A phenylalanine on one strand of melanoma inhibitory activity protein 2, with tyrosines close by and charged loops around it, marks the site considered here. The protein is the target, and the binder is a 67-residue, three-helix miniprotein. Every structure and every gain or loss in binding below comes from a computer model judging predicted interfaces, not from measurement.

Target sequence: MAELGVYRTLLLVISLAKCLEGTKLLADFKKCGDLECETLISRVLALRDYRGPDCRYLNFTKGEEISVYVKLAGEREDLWAGSKGKDFGYFPREAVQIEEVFISEEVQISTKVSISVVN

Starting binder: QNSSSGRRTERERERIRRLAQMIILEAYDDGEPEALELAERLERLAERGEDDDEIEELMEQIKAILQ

The two are predicted to dock like this:
Amino acid sequence: MAELGVYRTLLLVISLAKCLEGTKLLADFKKCGDLECETLISRVLALRDYRGPDCRYLNFTKGEEISVYVKLAGEREDLWAGSKGKDFGYFPREAVQIEEVFISEEVQISTKVSISVVN
Amino acid sequence: QNSSSGRRTERERERIRRLAQMIILEAYDDGEPEALELAERLERLAERGEDDDEIEELMEQIKAILQ
């Protein structure tokens, strides 16, 4: 039974297969309207069609509205994240135009999820 | 089953799905298999609109990881 670590490694590989062809591009920090990034930051309008490079990105067509919840900070400030219908993902901020902003303050938080191996 | 208004609303299910999707994006890049597994399971449960007890447990587990 000392093989629990191997089992978790296999589960990790299986889980990551959903976005296997993704490009590593994320920033270490993000800005949100609250600590859980549940506050709507803004409503934006797509200025053109966009198809992202992998499943982490939001695809859209010109004229669609997107609800923004996250702004990456630091390395990838060119990316925001938000929802269109049931889809959620990253997209270039230059591809959209802000229609309305709903917050006055942003908080900066880490995008990294800490691994806490059983205390 | 007798009360259709007794389940989570579609709006609340969409909120939970969005939270899970955000966590998946972040856990994928950090290579954190436990958080990724929990968030993917949460996303599936939120889509079905059932198993409220398990949804609450998953959210508590995810919050503990993110602290």
């Amino acid at each position: 039974m000392a093989e629990l670590g191997v089992y978790r490694t296999l589960l990790l590989v299986i889980s990551l297969a959903k976005c296997l062809e993704g490009t590593k591009l994320l920033a270490d920090f993000k800005k949100c309207g609250d600590l859980e990034c549940e506050t709507l930051i803004s409503r934006v309008l797509a200025l053109r069609d966009y198809r992202g490079p992998d499943c982490r990105y939001l695809n859209f067509t010109k004229g669609e509205e997107i609800s923004v919840y996250v702004k990456l900070a630091g390395e990838r400030e060119d990316l925001w994240a938000g929802s269109k219908g049931k889809d959620f993902g990253y997209f270039p901020r230059e591809a959209v135009q802000i229609e309305e902003v709903f917050i006055s303050e942003e908080v900066q938080i880490s995008t990294k999820v800490s691994i806490s191996v059983v205390n | 089953q007798n009360s259709s208004s007794g389940r989570r609303t579609e709006r609340e299910r969409e909120r939970i799905r969005r939270l899970a999707q955000m966590i998946i994006l972040e856990a994928y890049d950090d290579g954190e298999p436990e958080a990724l597994e929990l968030a993917e399971r949460l996303e599936r449960l939120a889509e079905r609109g059932e198993d409220d007890d398990e949804i609450e447990e998953l959210m508590e587990q995810i919050k503990a990881i993110l602290q």

At the start, the binder's first helix makes most of the contact, with Arg18, Gln21, Met22 and Leu25 gathered around that phenylalanine, the target's Phe88. Each candidate is built on and compared with the parent, the best design so far. Substitutions are always in the binder.

What happens with glutamine in place of Glu14 and serine in place of Glu26? Glu14 has no lasting contact, while Glu26 forms a salt bridge with the target's Lys30 and touches its Thr111.

Prediction: The candidate binds worse, and the model cannot place it reliably. Serine cannot keep the salt bridge, a plausible cause, though the two substitutions are not separated here. The parent stays.

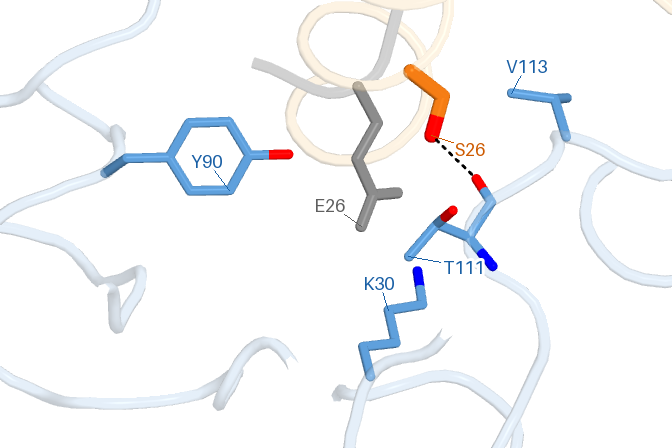
Serine in place of Glu26 near the target's Lys30 and Thr111, with the old side chain gray, the new one orange and target residues blue. In every panel, a dashed line is a polar contact in that particular model; some don't hold up in repeat predictions, and the text doesn't count them.

How does the binder respond to proline in place of Asp30 and serine in place of Leu36? Asp30 lies against the target's Lys112 and hydrogen-bonds to the backbone of its Val113; Leu36 touches the target's Leu16.

Prediction: Binding is worse, with no dependable pose, so both are dropped. Proline may distort the end of the first helix, and serine gives up a hydrophobic contact; either could be responsible.

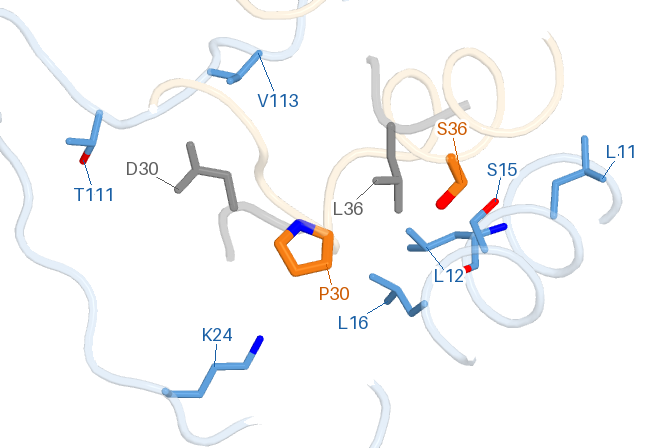
Proline in place of Asp30 and serine in place of Leu36, laid onto the parent's pose near the target's Leu16, Thr111 and Val113.

What about tyrosine in place of Arg18 and methionine in place of Glu32? Arg18 rests on the target's Tyr69 and Phe88, and Glu32 on its Ile115.

Prediction: This candidate binds much worse and finds no convincing position. A rigid ring may fit poorly where flexible arginine lay across two aromatics, but methionine could share the blame. Neither is kept.

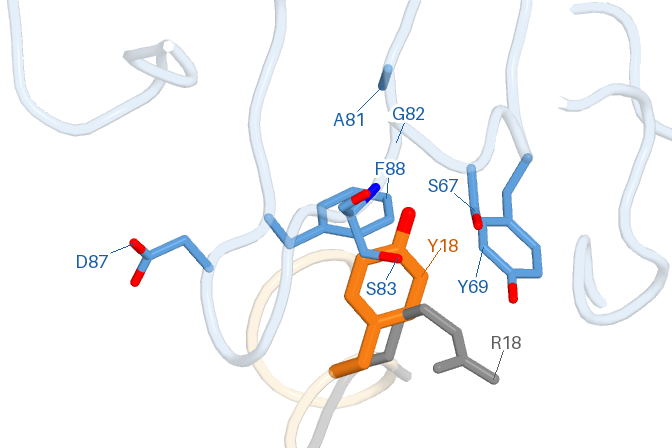
Tyrosine in place of Arg18, laid onto the parent's pose beside the target's Tyr69 and Phe88.

What comes of arginine in place of Lys63? This third-helix lysine makes no consistent contact with the target.

Prediction: The candidate binds better and becomes the parent. Arginine makes no consistent contact either, and the binder's Glu32 leaves the target's Ile115, so the contacts do not explain the gain.

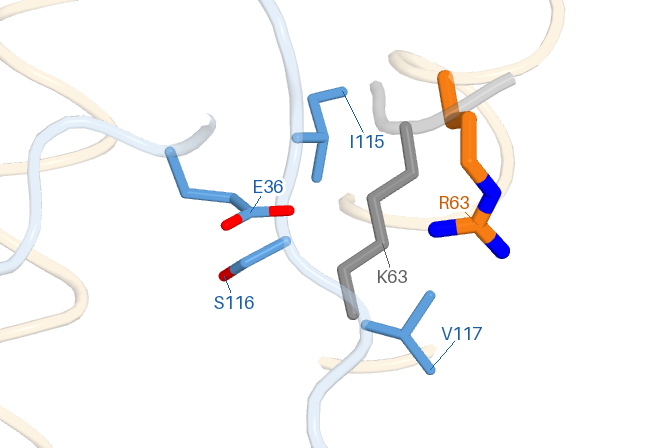
Arginine in place of Lys63, with the target's Glu36, Ile115 and Val117.

What is the effect of alanine in place of Glu26? In this parent, the glutamate pairs with the target's Lys30 and touches its Thr111 and Val113.

Prediction: Much worse binding follows, without a trustworthy pose, and alanine is discarded. This substitution stands alone, so it shows that the position matters. As with serine, the likely loss is a negative charge able to reach the target's Lys30.

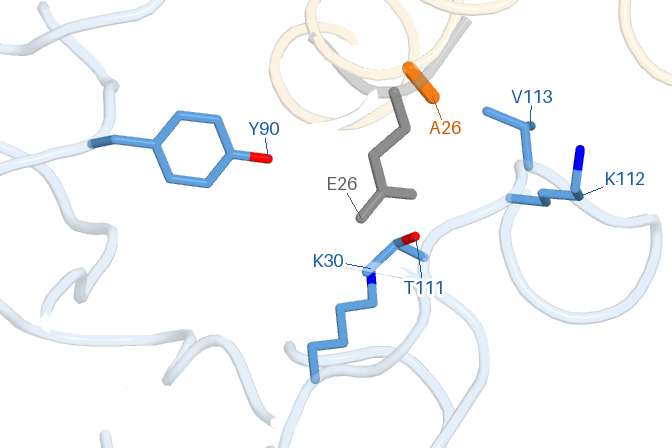
Alanine in place of Glu26, near the target's Lys30, Thr111 and Val113.

How does a candidate fare with asparagine in place of Ser3, tyrosine in place of Leu25 and aspartate in place of Glu40? Ser3 has no regular contact, Leu25 sits against the target's Arg56, Phe88 and Tyr90, and Glu40 grazes its Ser15.

Prediction: It binds much worse, and the parent stands. With three substitutions and an uncertain pose, none can be singled out.

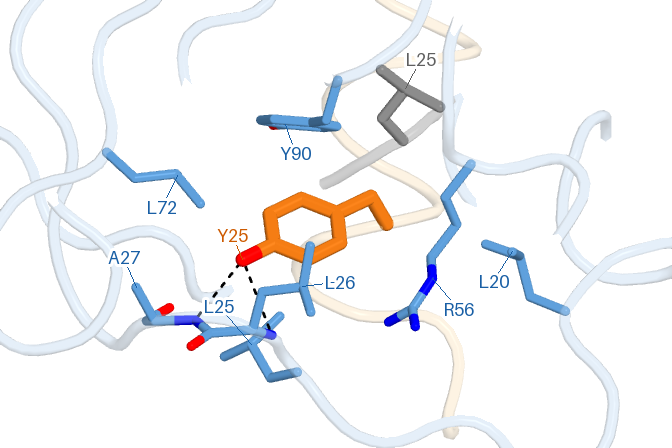
Tyrosine in place of Leu25, near the target's Arg56 and Tyr90.

What follows from valine in place of Leu36 and tyrosine in place of Glu43? Leu36 now only brushes the target's Ser15, and Glu43 has no stable contact.

Prediction: Binding is about the same, and the parent is retained. Neither new side chain engages the target. The binder's Tyr28 loses a hydrogen bond to the backbone of the target's Cys19, while the first helix gains contacts with the target's Leu20, Leu26 and Val113, changes that may offset one another.

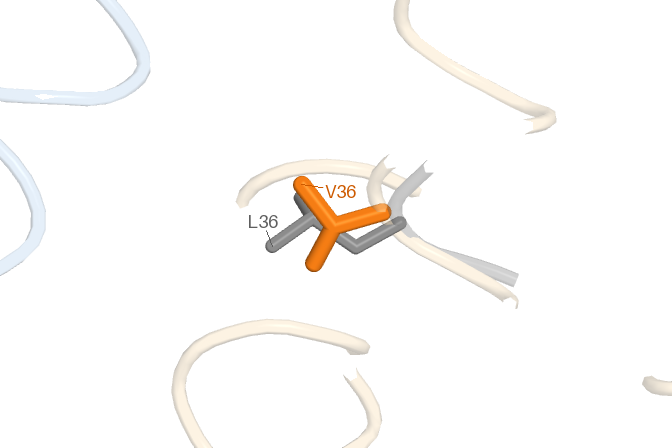
Valine in place of Leu36, with the parent laid onto the new pose and no target residue close enough to draw.

What does aspartate in place of Glu40 do alone? The glutamate makes only glancing contact with the target's Ser15.

Prediction: The candidate binds worse and is set aside. The shorter side chain loses that contact and the binder shifts, its Arg15, Glu26 and Tyr28 giving up packing against the target's Glu38, Thr111 and Leu16, respectively. Other contacts form, including a salt bridge from the binder's Glu43 to the target's Lys18, but apparently do not compensate.

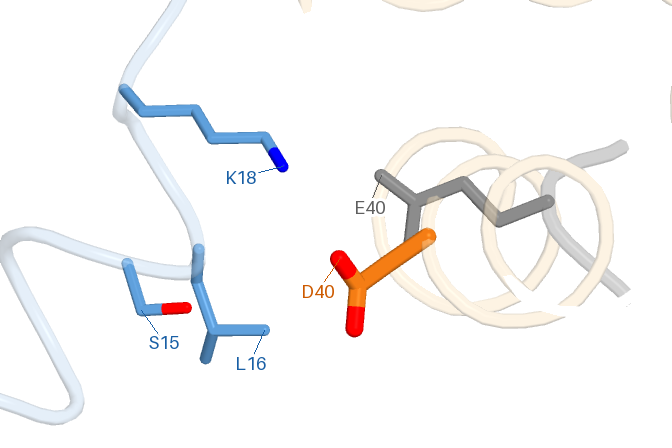
Aspartate in place of Glu40, near the target's Ser15, Leu16 and Lys18.

What happens with glycine in place of Gln21? The glutamine hydrogen-bonds to the backbone of the target's Lys86 and leans on its Phe88.

Prediction: Binding is worse, so the parent stays. Glycine scarcely reaches the target's Phe88, the hydrogen bond is gone and the pose moves. Leaving the ring less covered probably costs something, and glycine also tends to loosen a helix.

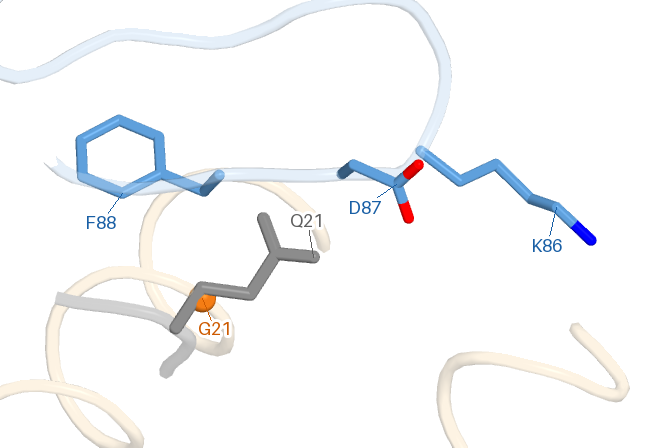
Glycine in place of Gln21, beside the target's Lys86 and Phe88.

What about tyrosine in place of Gln21, tyrosine in place of Leu25 and aspartate in place of Glu40? Gln21 meets the target's Lys86 and Phe88, Leu25 its Arg56, Phe88 and Tyr90, and Glu40 just reaches its Ser15.

Prediction: This candidate binds better, and all three substitutions pass into the new parent. In a shifted pose, Tyr21 lies against the target's Phe88. Tyr25 keeps the leucine's partners and adds hydrogen bonds to the backbone of the target's Cys55 and Phe88, while Asp40 has no lasting contact. The binder's Arg17 now bonds to the backbone of the target's Lys86.

Tyr25 and Asp40 also appeared in a much worse candidate, which had Asn3 and lacked Tyr21. Their value therefore seems to depend on context, perhaps on the two tyrosines settling around the target's Phe88 together.

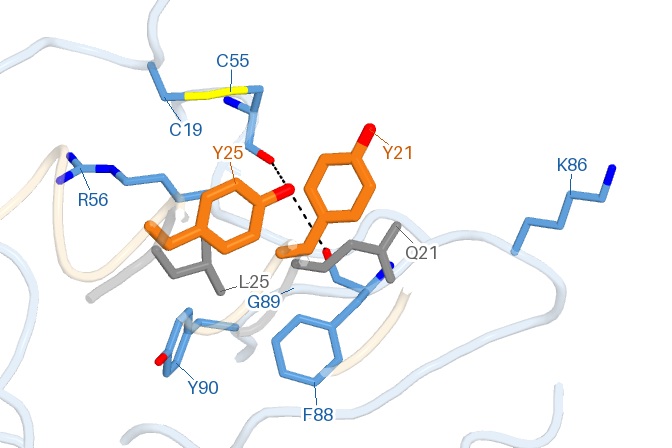
Tyrosine in place of both Leu25 and Gln21, with the target's Cys55, Arg56, Phe88 and Tyr90.

How does phenylalanine in place of Leu36 affect binding? In the current pose, the leucine touches the target's Glu21.

Prediction: The candidate binds much worse and is dropped. The ring only skims the target's Leu20, the pose shifts, and the binder's Arg17 loses its hydrogen bond to the target's Lys86. Since the smaller valine was tolerated in an earlier candidate, bulk here may push the binder out of position.

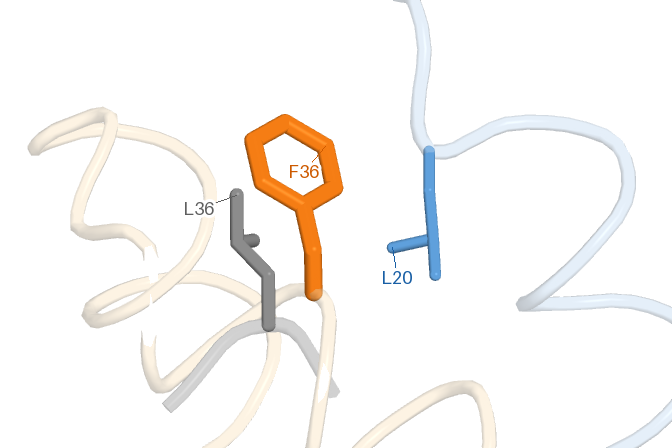
Phenylalanine in place of Leu36 near the target's Leu20, with the parent laid onto the new pose.

What results from isoleucine in place of Tyr25, histidine in place of Asp30 and phenylalanine in place of Leu66? Tyr25 bonds to the backbone of the target's Cys55 and Phe88, Asp30 lightly touches its Lys112, and Leu66 shares a backbone hydrogen bond with its Val113.

Prediction: Binding is much worse, and none is kept. Ile25 retains only the target's Arg56 and Tyr90. His30 gains hydrogen bonds to the target's Thr111, and Phe66 touches its Val113 without the backbone bond. The binder shifts, drawing its Met22 off the target's Val70. Losing the tyrosine's hydrogen bonds is a reasonable suspect, though it is not isolated.

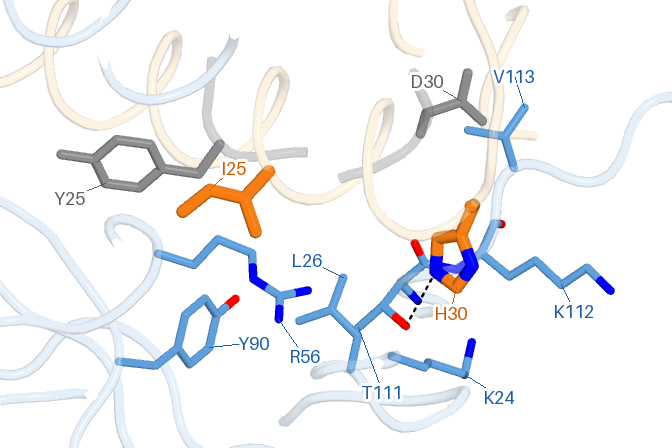
Isoleucine in place of Tyr25 and histidine in place of Asp30, with the target's Arg56, Tyr90, Thr111 and Lys112.

What does tyrosine in place of Glu26 do? The glutamate holds its salt bridge to the target's Lys30 and rests against the target's Leu26.

Prediction: The candidate binds much worse, cannot be positioned with confidence and is discarded. Small, polar and aromatic replacements have now all appeared in poorer candidates. All lack the negative charge, which suggests that the salt bridge counts for more than filling the space.

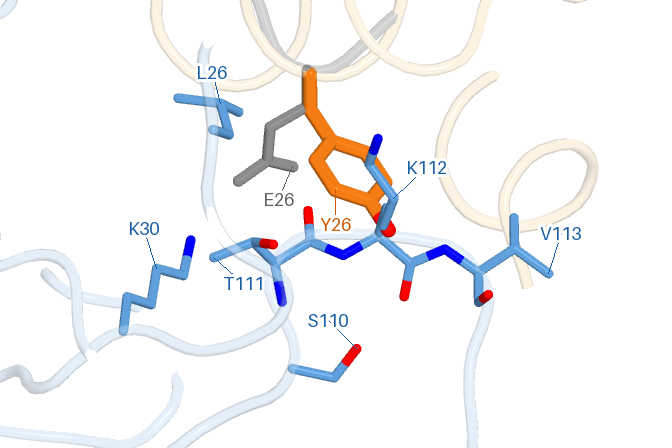
Tyrosine in place of Glu26, laid onto the parent's pose near the target's Leu26 and Lys30.

What comes of lysine in place of Leu19 and phenylalanine in place of Asp52? Leu19 lies against the target's Glu38, while Asp52 has no regular contact.

Prediction: Binding is better, and this candidate becomes the parent. Lys19 keeps the contact with the target's Glu38 and adds a salt bridge to the target's Glu36 and a hydrogen bond to its backbone. The binder's Arg63 now pairs with the same glutamate. Phe52 does not engage the target, so a positive charge meeting an acidic loop is the likelier explanation, although the two substitutions are not tested apart.

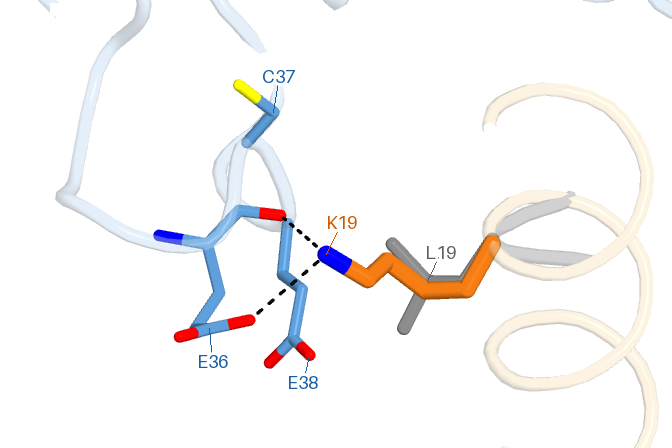
Lysine in place of Leu19, beside the target's Glu36, Cys37 and Glu38.

How does alanine in place of Glu47 fare? This second-helix glutamate has no persistent contact in the present parent.

Prediction: Binding is essentially unchanged, and the parent stays. Alanine makes no contact either, as expected for a position outside the interface.

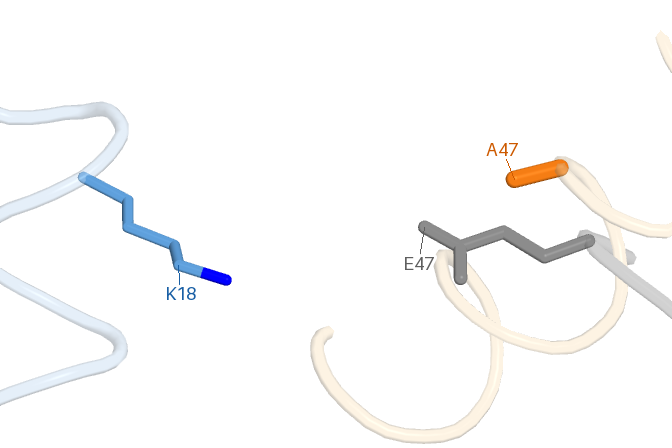
Alanine in place of Glu47, with the target's Lys18.

What about alanine in place of Tyr21? The tyrosine lies against the target's Phe88.

Prediction: The candidate binds worse and is not kept. Alanine still touches the ring, but the binder's Arg17 and Tyr28 lose packing against the target's Lys86 and Arg56, respectively. Together with the glycine result, this suggests that a substantial side chain here helps seat the helix.

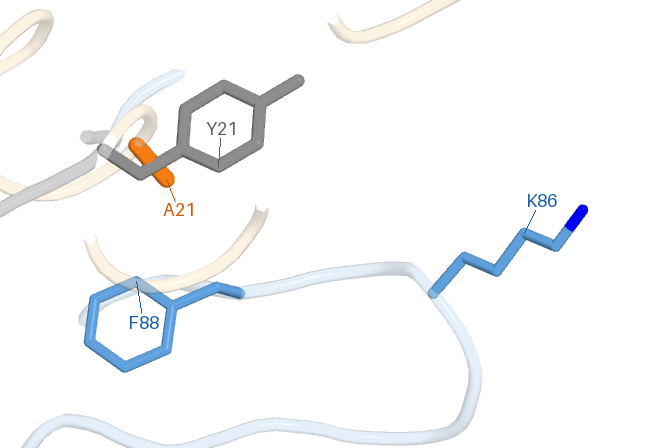
Alanine in place of Tyr21, beside the target's Lys86 and Phe88.

What happens with leucine in place of Lys19, leucine in place of Tyr25 and lysine in place of Arg63, all starting residues? Lys19 and Arg63 form salt bridges with the target's Glu36, and Tyr25 bonds to the backbone of its Cys55 and Phe88.

Prediction: Much worse binding results, so the parent remains. The leucines keep the nonpolar contacts but cannot supply the polar ones, Lys63 hardly reaches the target's Glu36, and the pose shifts. The lost salt bridges and hydrogen bonds probably matter collectively, though their shares are unknown.

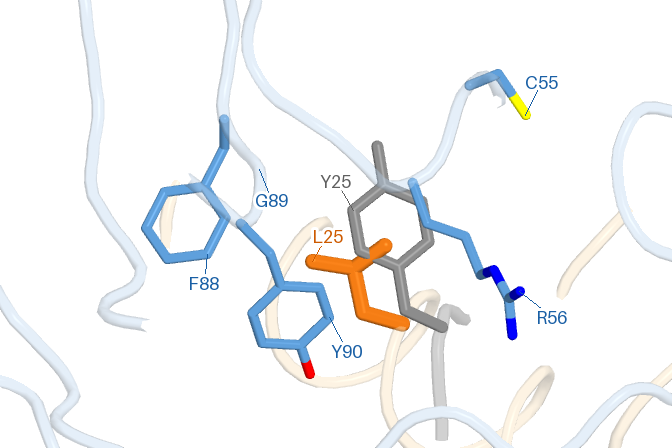
Leucine in place of Tyr25, with the target's Cys55, Arg56, Phe88 and Tyr90.

What does asparagine in place of Ser3 do alone? The serine, in the binder's N-terminal tail, has no consistent contact.

Prediction: Binding stays about level, and the parent is retained. Asparagine makes no contact either. The binder's Arg18 gains a hydrogen bond to the target's Tyr69 while its Arg63 loses the salt bridge, so that bridge may be dispensable.

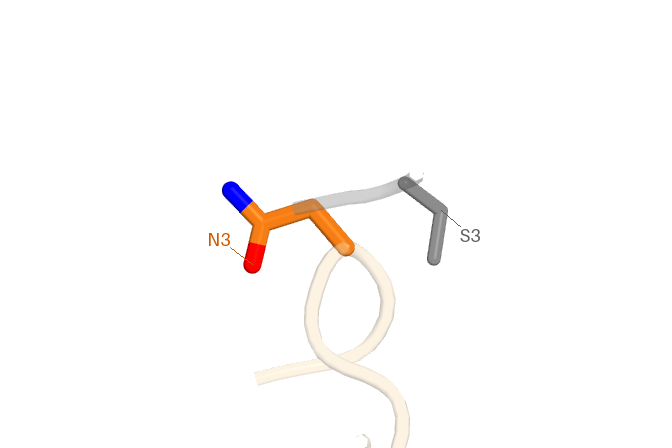
Asparagine in place of Ser3, with the parent laid onto the new pose and no target residue near enough to draw.

What is the effect of asparagine in place of Gln1? The glutamine has no lasting contact with the target.

Prediction: The candidate binds about as well as the parent and is not adopted. The new residue also stays clear of the interface.

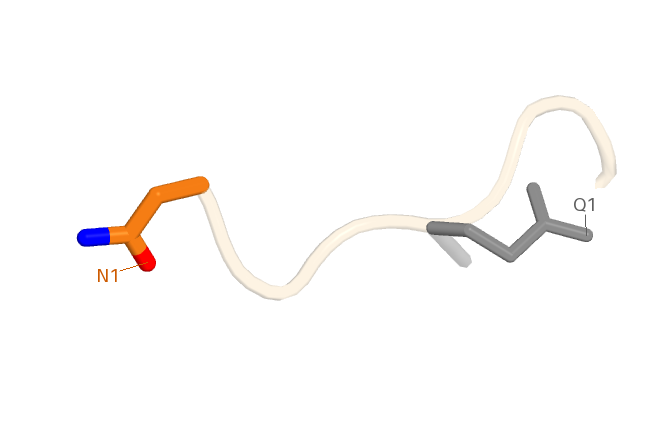
Asparagine in place of Gln1, with the parent laid onto the new pose and no target residue within drawing range.

The best design overall is the parent that gained Lys19 and Phe52, and it also carries Tyr21, Tyr25, Asp40 and Arg63. It is predicted to bind much better than the starting binder, and its interface is modelled with confidence.

Final binder: QNSSSGRRTERERERIRRKAYMIIYEAYDDGEPEALELADRLERLAERGEDFDEIEELMEQIRAILQ

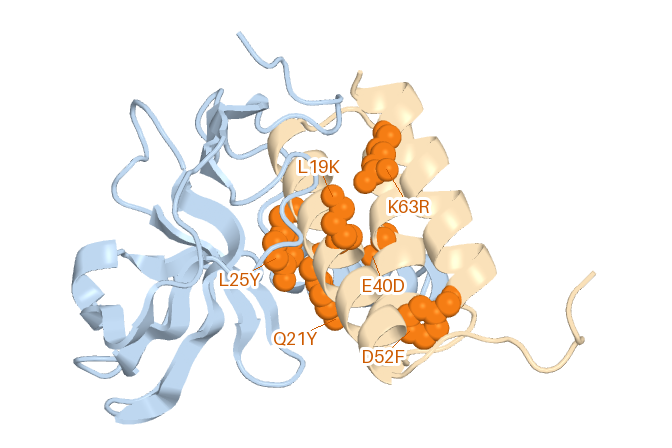
The final complex, with the target pale blue, the binder pale orange and side chains that differ from the start as orange spheres.

For this target, the predictions favor a helix that covers Phe88 and matches the charges around it. On the binder, that means a sizeable side chain such as tyrosine at position 21, together with a tyrosine at 25 whose hydroxyl can reach the target's backbone. Glutamate at 26, facing the target's Lys30, is the best-supported requirement. Positive side chains suit the target's Glu36 and Glu38, with lysine at 19 and arginine at 15 and, less certainly, at 63.

The binder's Arg17, Arg18, Met22, Tyr28 and Asp29 complete the modelled interface, the last pairing with the target's Lys24 and Arg56, though none is tested alone. Binder positions 1, 3 and 47 appear tolerant, and Asp40 and Phe52 have no demonstrated benefit of their own. The predictions argue against removing the charge at 26, shrinking 21 to glycine or alanine, placing a bulky ring at 36, or giving up the polar contacts at 19, 25 and 63 together.